# Designing a minibinder for a CheW-like protein

The target is a CheW-like domain-containing protein from Cyanophyceae.

Target sequence: MSNSITVDRRFILTQVDRVTLVFPAHLVAETLLVERTRVLNLPFYDSAIAGCFHAGGKIVPLVSPAQFLGVQTNLMREFLTVVCLGESAEHLAGVGVLVDRLLGSRMGEKLFSMADSDRPTQEQLFEPKLFPKELFQPQRLHGLAA

Starting binder sequence: MSEEEVRELLRLAKEIEELGADHKDFMEKFGPLFEDGARWAERHADESENVRELAEVLRRLLAR

Modelled complex:
């Protein structure tokens, strides 16, 4: 059996439409369930910016990975599942990533383990570069000048 | 900005101000929105009471 597991790392598995989005646990500060009605709209941004909400004395921006994964997600649910990223998440530190649901956690030695061969799955390791830094620039700044 | 966009930004700015939350990290990411909104609102403050109020609230938020 090939050892495809590099270290004893924990991963948090989530679902975004048909994609299993896999978060290295060290990037994750916490997971939250947020009522849709507590989300404040952030106008003038890409649709991937879903808004923000207040938690823990801080304002947490919310981003949806769906368009960058090539999938769709339903943000009109009564409750939104949020993966809040910690200080190790680069430009996404303090940002909440919207997922459809949590699937559980897994130690790295069993990650993707049915076989080391390709199977037809849409599993993707989360990396902060999934979201471009330009995402946090308003798209309509020039429209404001008009 | 449309009247709806002015109201949305005004509501957002008021809620951030009222929460008293630590918003330094948030403003580092989204400060350009509020800075450009403030410049726009100052230029258009005579168009409506909502725009004038938006200019005032954003000035307070950006002042720290």
């Amino acid at each position: 059996m090939s050892n495809s597991i590099t270290v004893d790392r924990r991963f948090i598995l989530t679902q975004v439409d048909r994609v299993t989005l896999v978060f290295p646990a060290h990037l994750v500060a916490e997971t939250l369930l947020v009522e849709r009605t507590r989300v404040l709209n952030l106008p003038f941004y890409d649709s991937a910016i879903a808004g923000c909400f207040h938690a823990g004395g801080k304002i947490v921006p919310l981003v949806s990975p769906a368009q960058f994964l090539g999938v769709q997600t339903n943000l009109m649910r009564e409750f939104l599942t949020v993966v809040c990223l910690g200080e190790s998440a680069e430009h996404l530190a303090g940002v909440g990533v919207l997922v459809d649901r949590l699937l559980g956690s897994r130690m790295g030695e069993k990650l993707f383990s049915m076989a080391d061969s390709d199977r037809p799955t849409q599993e993707q390791l989360f990396e902060p570069k999934l979201f471009p830094k330009e995402l946090f620039q308003p798209q309509r700044l020039h429209g404001l000048a008009a | 900005m449309s009247e709806e966009e002015v109201r949305e930004l005004l509501r957002l700015a008021k809620e951030i101000e009222e929460l008293g939350a630590d918003h330094k990290d948030f403003m580092e990411k989204f400060g350009p929105l509020f800075e450009d909104g403030a410049r726009w609102a100052e230029r258009h403050a005579d168009e409506s009471e909502n725009v004038r109020e938006l200019a005032e609230v954003l000035r307070r938020l950006l002042a720290r």

All structures and binding effects described here are predicted by computation, not measured.

## The L40 edge and the surface around Y45

Q: In round 1, binder E15 in helix 1 rests against target L40. What does E15Q do?

A: The prediction is essentially unchanged, and the starting design remains the current lead. Q15 still meets L40, which suggests that this contact does not need a negative charge.

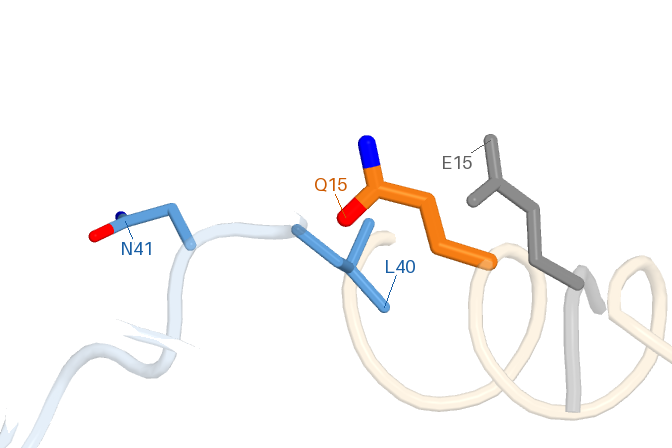
E15Q near target L40 and N41, with the old side chain gray, the new one orange and target residues blue. Dashes in these pictures mark polar contacts in a single prediction; a bond that most other predictions lack is treated as absent in the text.

Q: Round 2 changes binder helix 3, where L33 lies against target F44 and Y45, and R43 hydrogen-bonds to the backbone of target L144. How do L33D and R43Y fare?

A: The pair underperforms badly in silico and is dropped. No reliable binding arrangement emerges, so the new contacts are unknown. Burying aspartate against aromatic rings is probably costly, though losing the arginine may also matter.

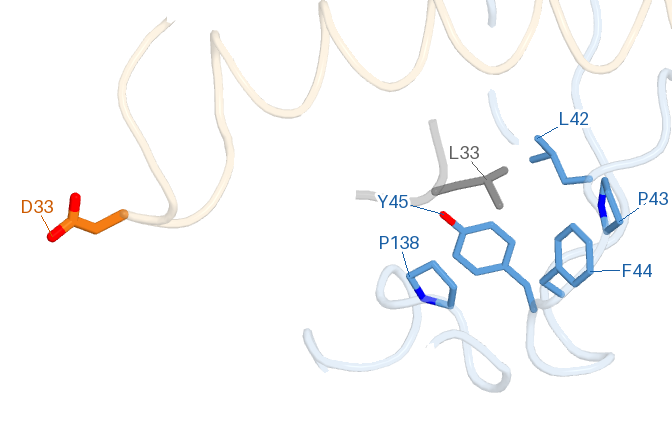
L33D overlaid on the earlier pose, near target F44, Y45 and P138.

Q: Binder F30, in helix 2, sits in a pocket of target L42, Y45, P61 and F136. What follows from F30M in round 3?

A: It brings a predicted gain and becomes the current lead. M30 keeps Y45, P61 and F136, gives up L42, and hydrogen-bonds to Y45 through its own backbone. A flexible, unbranched hydrophobic side chain may settle into this pocket more easily than a rigid ring.

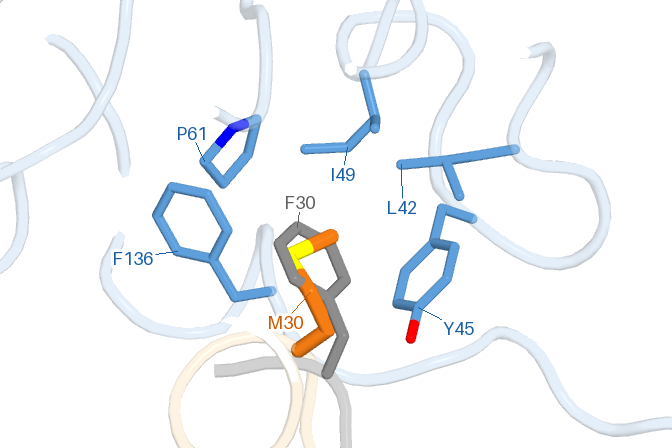
F30M among target L42, Y45, I49, P61 and F136.

## The F44 patch and the A93 backbone

Q: Round 4 combines E5Q and L33A. Binder E5, in helix 1, touches target F44 and hydrogen-bonds to H142, while binder L33 covers target F44, Y45 and P138. What happens?

A: The modelled interface deteriorates sharply, and neither substitution is kept. Q5 meets target P43 instead of its former partners. A33 has the same neighbours as leucine but offers less hydrophobic surface. Either change could be responsible.

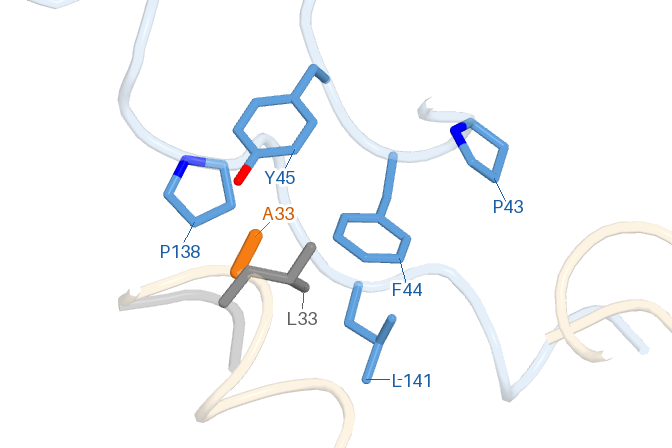
L33A beside target F44, Y45, P138 and L141.

Q: In helix 1, binder L9 touches target F44 and binder E15 touches target L40. How does round 5, with L9F and E15K, compare?

A: It comes out behind in the prediction and is set aside. Both new residues keep the old partners, but binder K29 loses its hydrogen bond to the backbone of target A93. That may contribute, though it cannot be traced to either substitution.

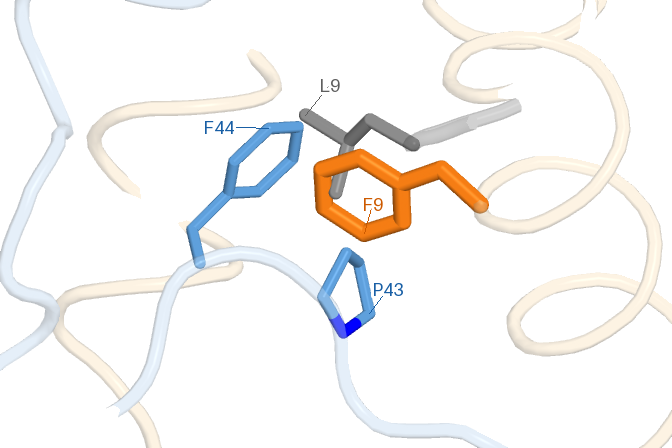
L9F next to target P43 and F44.

Q: Binder K29, in helix 2, hydrogen-bonds to the backbones of target H91 and A93 and leans on V95 and F136. Binder P32, in the following loop, touches target P138. What do K29R and P32A do in round 6?

A: Together they outperform the current lead in silico and replace it. R29 keeps the lysine's partners, while A32 only grazes P138. Arginine's broad guanidinium group may suit the backbone carbonyls, or alanine may relax the loop. The credit cannot be divided.

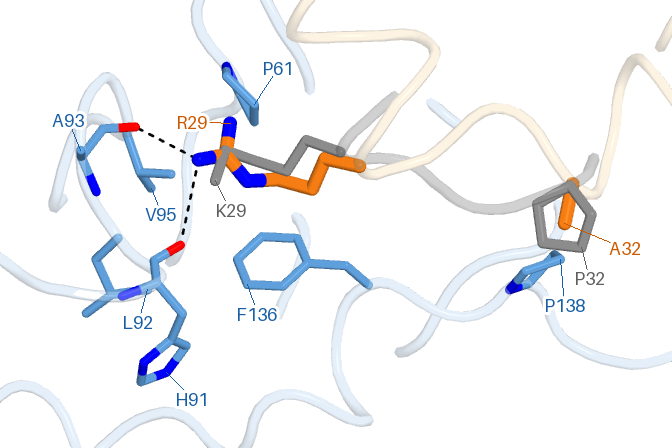
K29R and P32A with target H91, A93, V95, F136 and P138.

Q: Round 7 pairs E15R with K24R. Binder E15 touches target L40, and binder K24, in helix 2, has no steady partner on the target. What is the result?

A: The result is a predicted loss, so both are dropped. R15 still meets L40, and R24 stays clear of the target. The contacts do not explain the decline.

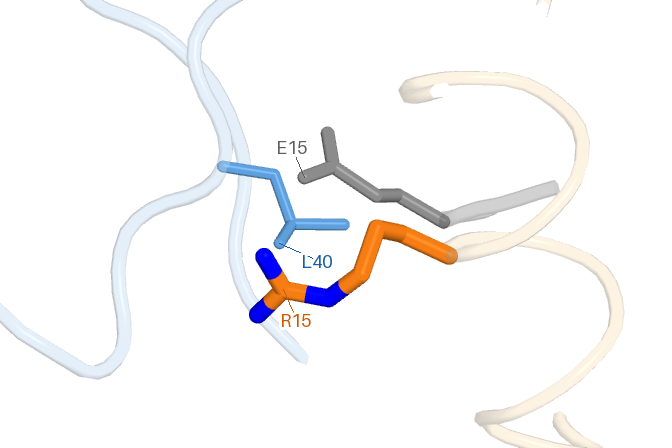
E15R beside target L40.

Q: Round 8 makes L9F alone, replacing the binder leucine that lies against target F44. Does it help?

A: It underperforms in silico and is not kept. F9 still meets F44, but binder M1 loses its backbone hydrogen bond with target H142, and binder L33 loses target L141. In this setting, the larger ring may displace neighbouring contacts.

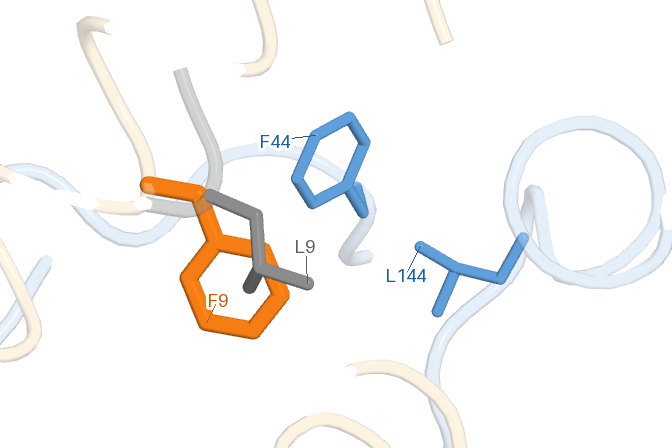
L9F with target F44 and L144.

## The P61 pocket and the I59 strand

Q: In the current lead, binder M30 contacts target Y45, I49, P61 and F136, and its backbone hydrogen-bonds to Y45. What does M30N do in round 9?

A: It causes a large predicted loss, and methionine stays. N30 retains the backbone hydrogen bond but none of the side-chain packing. Asparagine is probably too short and polar for this pocket, and the hydrogen bond alone appears insufficient.

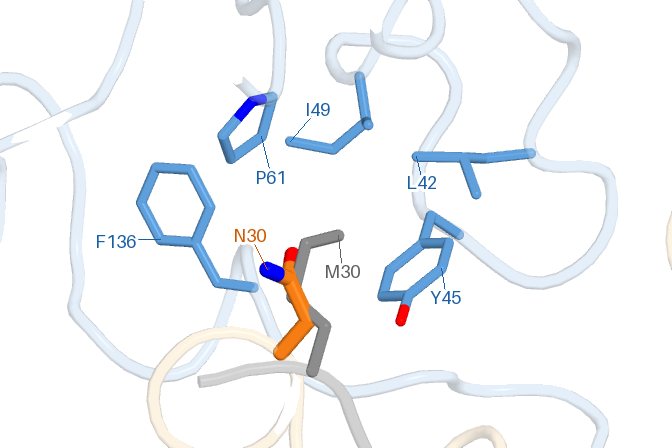
M30N among target L42, Y45, I49, P61 and F136.

Q: Binder L19, near the end of helix 1, rests on target I59. How does L19G fare in round 10?

A: It comes out behind in the prediction and is discarded. G19 has no lasting target contact, although binder I16 now reaches I59. Glycine removes a hydrophobic side chain and tends to destabilize helices, and either effect could explain the result.

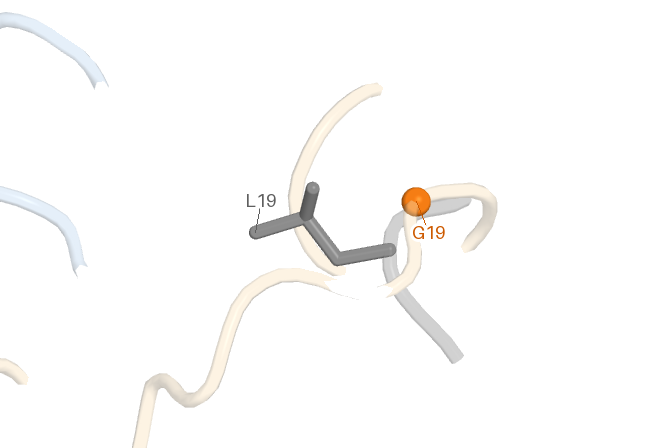
L19G, with the old binder overlaid on the new pose and no target residue close enough to draw.

Q: Round 11 introduces A21M and L33F. Binder loop residue A21 touches target H54, K58 and I59, and binder L33 touches target F44, Y45, P138 and L141. What happens?

A: The modelled interface deteriorates greatly, and the current lead stands. M21 loses K58, and F33 keeps only F44 and Y45. Both residues are larger yet reach less of the target, which suggests a poor fit at one site or both.

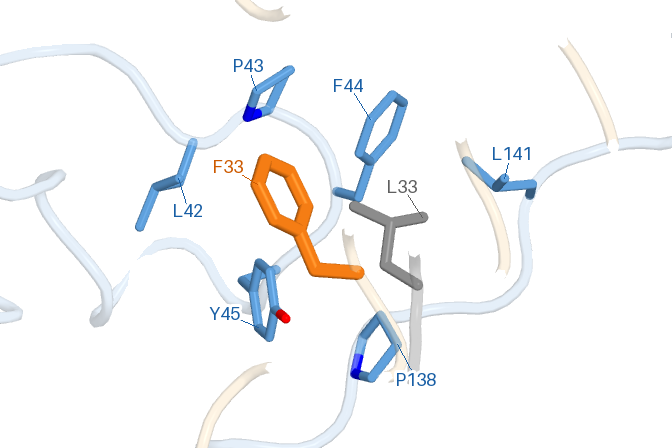
L33F near target F44, Y45, P138 and L141.

Q: Round 12 makes L9F, D25P and N50D. Binder L9 touches target F44, binder D25 in helix 2 forms a salt bridge with target K58, and binder N50 in helix 4 has no steady target contact. What is the outcome?

A: The variant falls far behind in the prediction and is dropped. F9 keeps F44, while neither P25 nor D50 engages the target. Proline removes the salt bridge and may distort helix 2, making it a plausible but unproven cause.

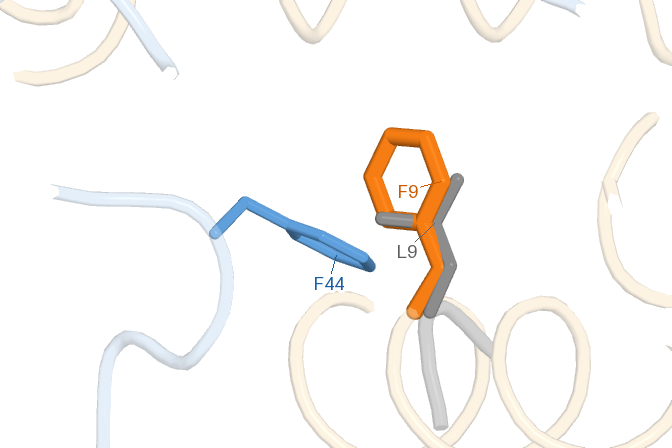
L9F against target F44.

Q: Round 13 tries M30W, replacing the binder methionine that meets target Y45, I49, P61 and F136. How does tryptophan do?

A: It underperforms by a wide margin in silico and is not adopted. W30 keeps Y45 and P61 and reaches L42, C52 and I59, but loses I49, F136 and the backbone hydrogen bond. The bulky ring probably cannot sit where methionine does, so hydrophobicity alone seems insufficient.

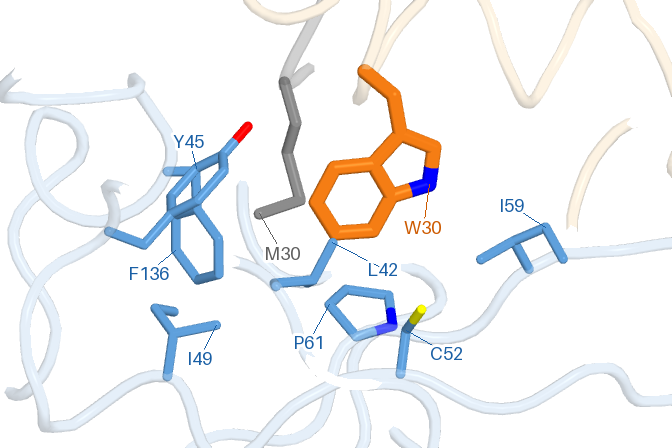
M30W among target Y45, I49, C52, I59, P61 and F136.

## Helix 1 and the neighbouring contacts

Q: Round 14 combines E5I, E15H and L33N. Binder E5 only brushes target F44, L141 and H142, binder E15 touches target L40, and binder L33 covers target F44, Y45, P138 and L141. How do they fare?

A: The predicted loss is large, and all are discarded. I5 rests on F44 and H15 on L40, but N33 has no steady target contact. Losing leucine's hydrophobic cover is a likely cause, though it is not tested separately.

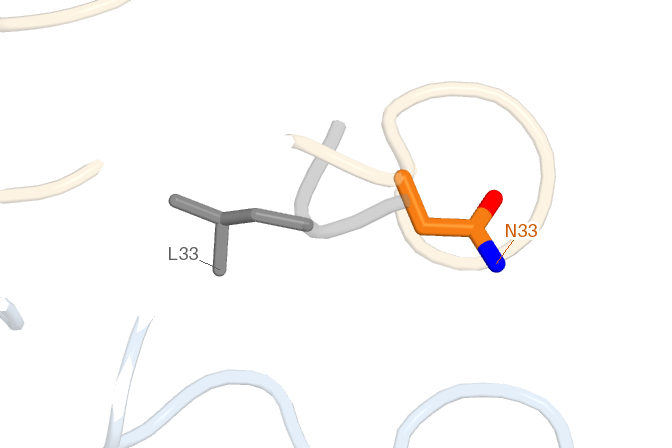
L33N, with the old binder overlaid on the new pose and no target residue near enough to show.

Q: Binder L9 touches target F44, binder E15 touches target L40, and binder H23 in helix 2 touches target I59. What do L9F, E15R and H23I do in round 15?

A: The modelled interface improves, and this variant becomes the current lead. F9 and R15 keep their partners, while I23 has no steady target contact. Elsewhere, binder I16 gains target I59, binder M1 gains target F44, and binder E5 forms a salt bridge with target R140, although M1's backbone bond to target H142 is lost.

L9F alone and E15R with K24R were both predicted losses, so H23I or the combination may allow a better seating. No variant isolates H23I.

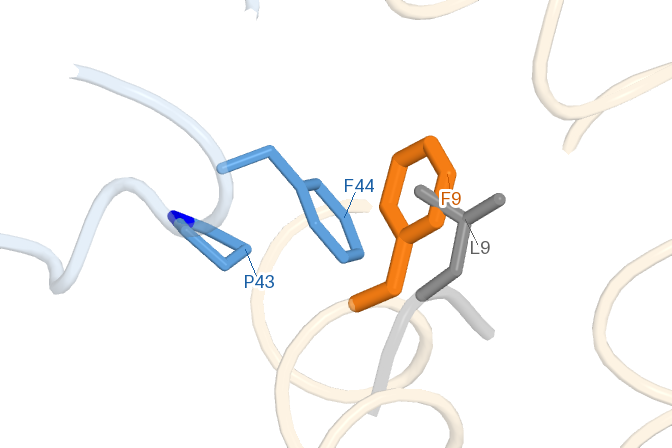
L9F beside target P43 and F44.

Q: Binder A21 now touches target I59. What does A21M do by itself in round 16?

A: It comes out behind in the prediction, so alanine stays. M21 keeps I59 and adds target H54, yet the added contact brings no benefit. As round 11 also suggests, this loop position may suit a small side chain.

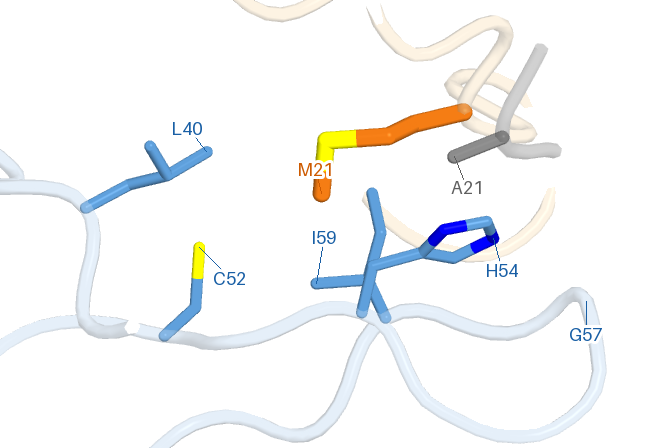
A21M near target H54, G57 and I59.

Q: Round 17 makes D22L, G31F and D36W. Binder loop residue D22 shares a backbone hydrogen bond with target G57. Binder G31, also in a loop, grazes target Y45, F136, Q137 and P138, and binder D36 in helix 3 grazes target L141. What follows?

A: The variant underperforms severely in silico and is dropped. Its placement on the target is too uncertain to assign contacts. The large hydrophobic groups may crowd the interface or reshape the binder's loops, but no single cause can be identified.

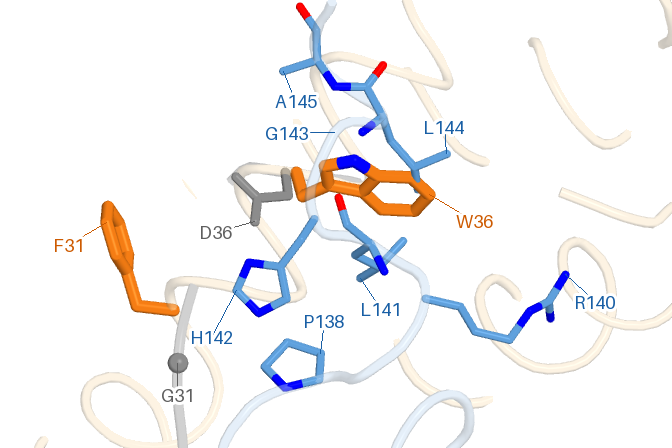
G31F and D36W overlaid on the earlier pose, near target P138, R140, L141 and L144.

Q: Binder L12, in helix 1, lies against target L40. What does its isomer do in round 18, with L12I?

A: It gives a predicted loss, and leucine is retained. I12 touches target N41 and P43 as well as L40, so the contacts do not explain the result. Isoleucine branches closer to the backbone, which may suit this helical position less well.

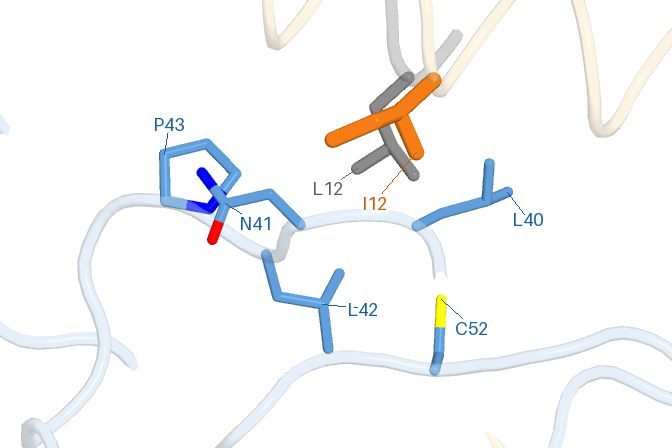
L12I with target L40, N41, L42 and P43.

Q: Round 19 tests M30K, where the binder's methionine contacts target Y45, I49, P61 and F136. How does lysine compare?

A: The modelled interface deteriorates, and methionine is kept. K30 preserves the backbone hydrogen bond and the contacts with P61 and F136, but loses packing against Y45 and I49. It also reaches target V95 and hydrogen-bonds to the backbone of A93. Its long chain probably mimics methionine in part, while its charged tip seeks a polar partner.

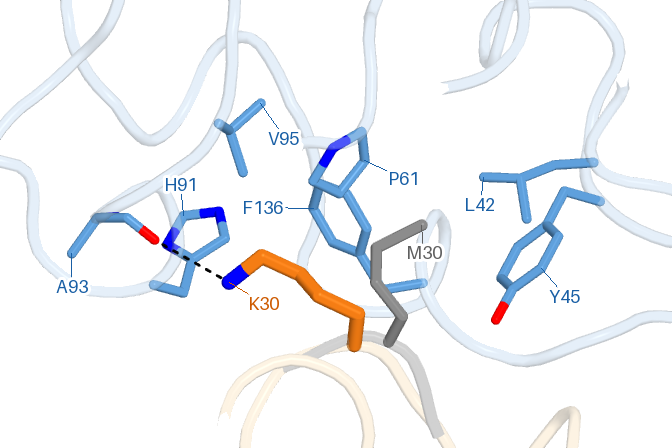
M30K among target Y45, P61, A93, V95 and F136.

## The interface as a whole

The best design comes from round 15 and carries L9F, E15R, H23I, K29R, F30M and P32A. It far outperforms the starting design in silico, and its interface is predicted with confidence.

Final binder sequence: MSEEEVREFLRLAKRIEELGADIKDFMERMGALFEDGARWAERHADESENVRELAEVLRRLLAR

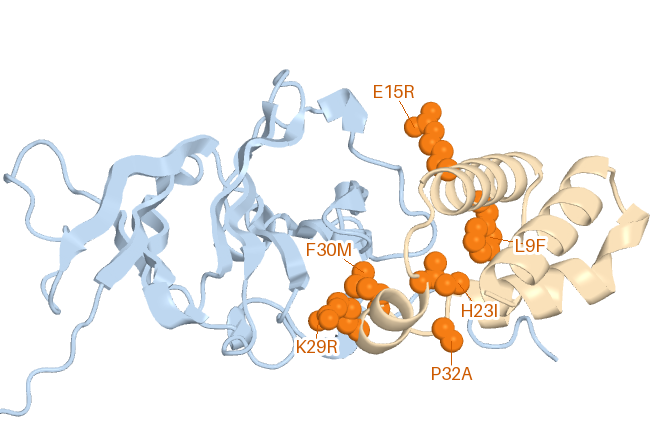
The final complex, with the target pale blue, the binder pale orange and side chains that differ from the start shown as orange spheres.

The predictions favor well-fitted hydrophobic side chains at the centre of the interface. The clearest case is binder position 30, where flexible, uncharged methionine suits target Y45, I49, P61 and F136 better than any aromatic, polar or charged alternative tried. Binder L33 covers target F44, Y45, P138 and L141. Every variant replacing it shows a large predicted loss, though each also carries other substitutions.

Along target L40, H54 and I59, the predictions favor leucine at binder positions 12 and 19 and a small alanine at 21. Binder I16 and F26 add hydrophobic cover on target I59 but were never varied. Binder F9, R15 and I23 are supported only as a set, and R29 and A32 only as a pair.

Polar contacts complete the modelled interface: binder E5 pairs with target R140, and binder D22, R29 and R43 hydrogen-bond to the target backbone at G57, A93 and A145, respectively. The predictions argue against polar or oversized residues at binder position 30, glycine at 19 and extra bulk at 21. More tentatively, they also disfavor replacing L33, placing proline at 25, and adding large hydrophobic groups together at 22, 31 and 36.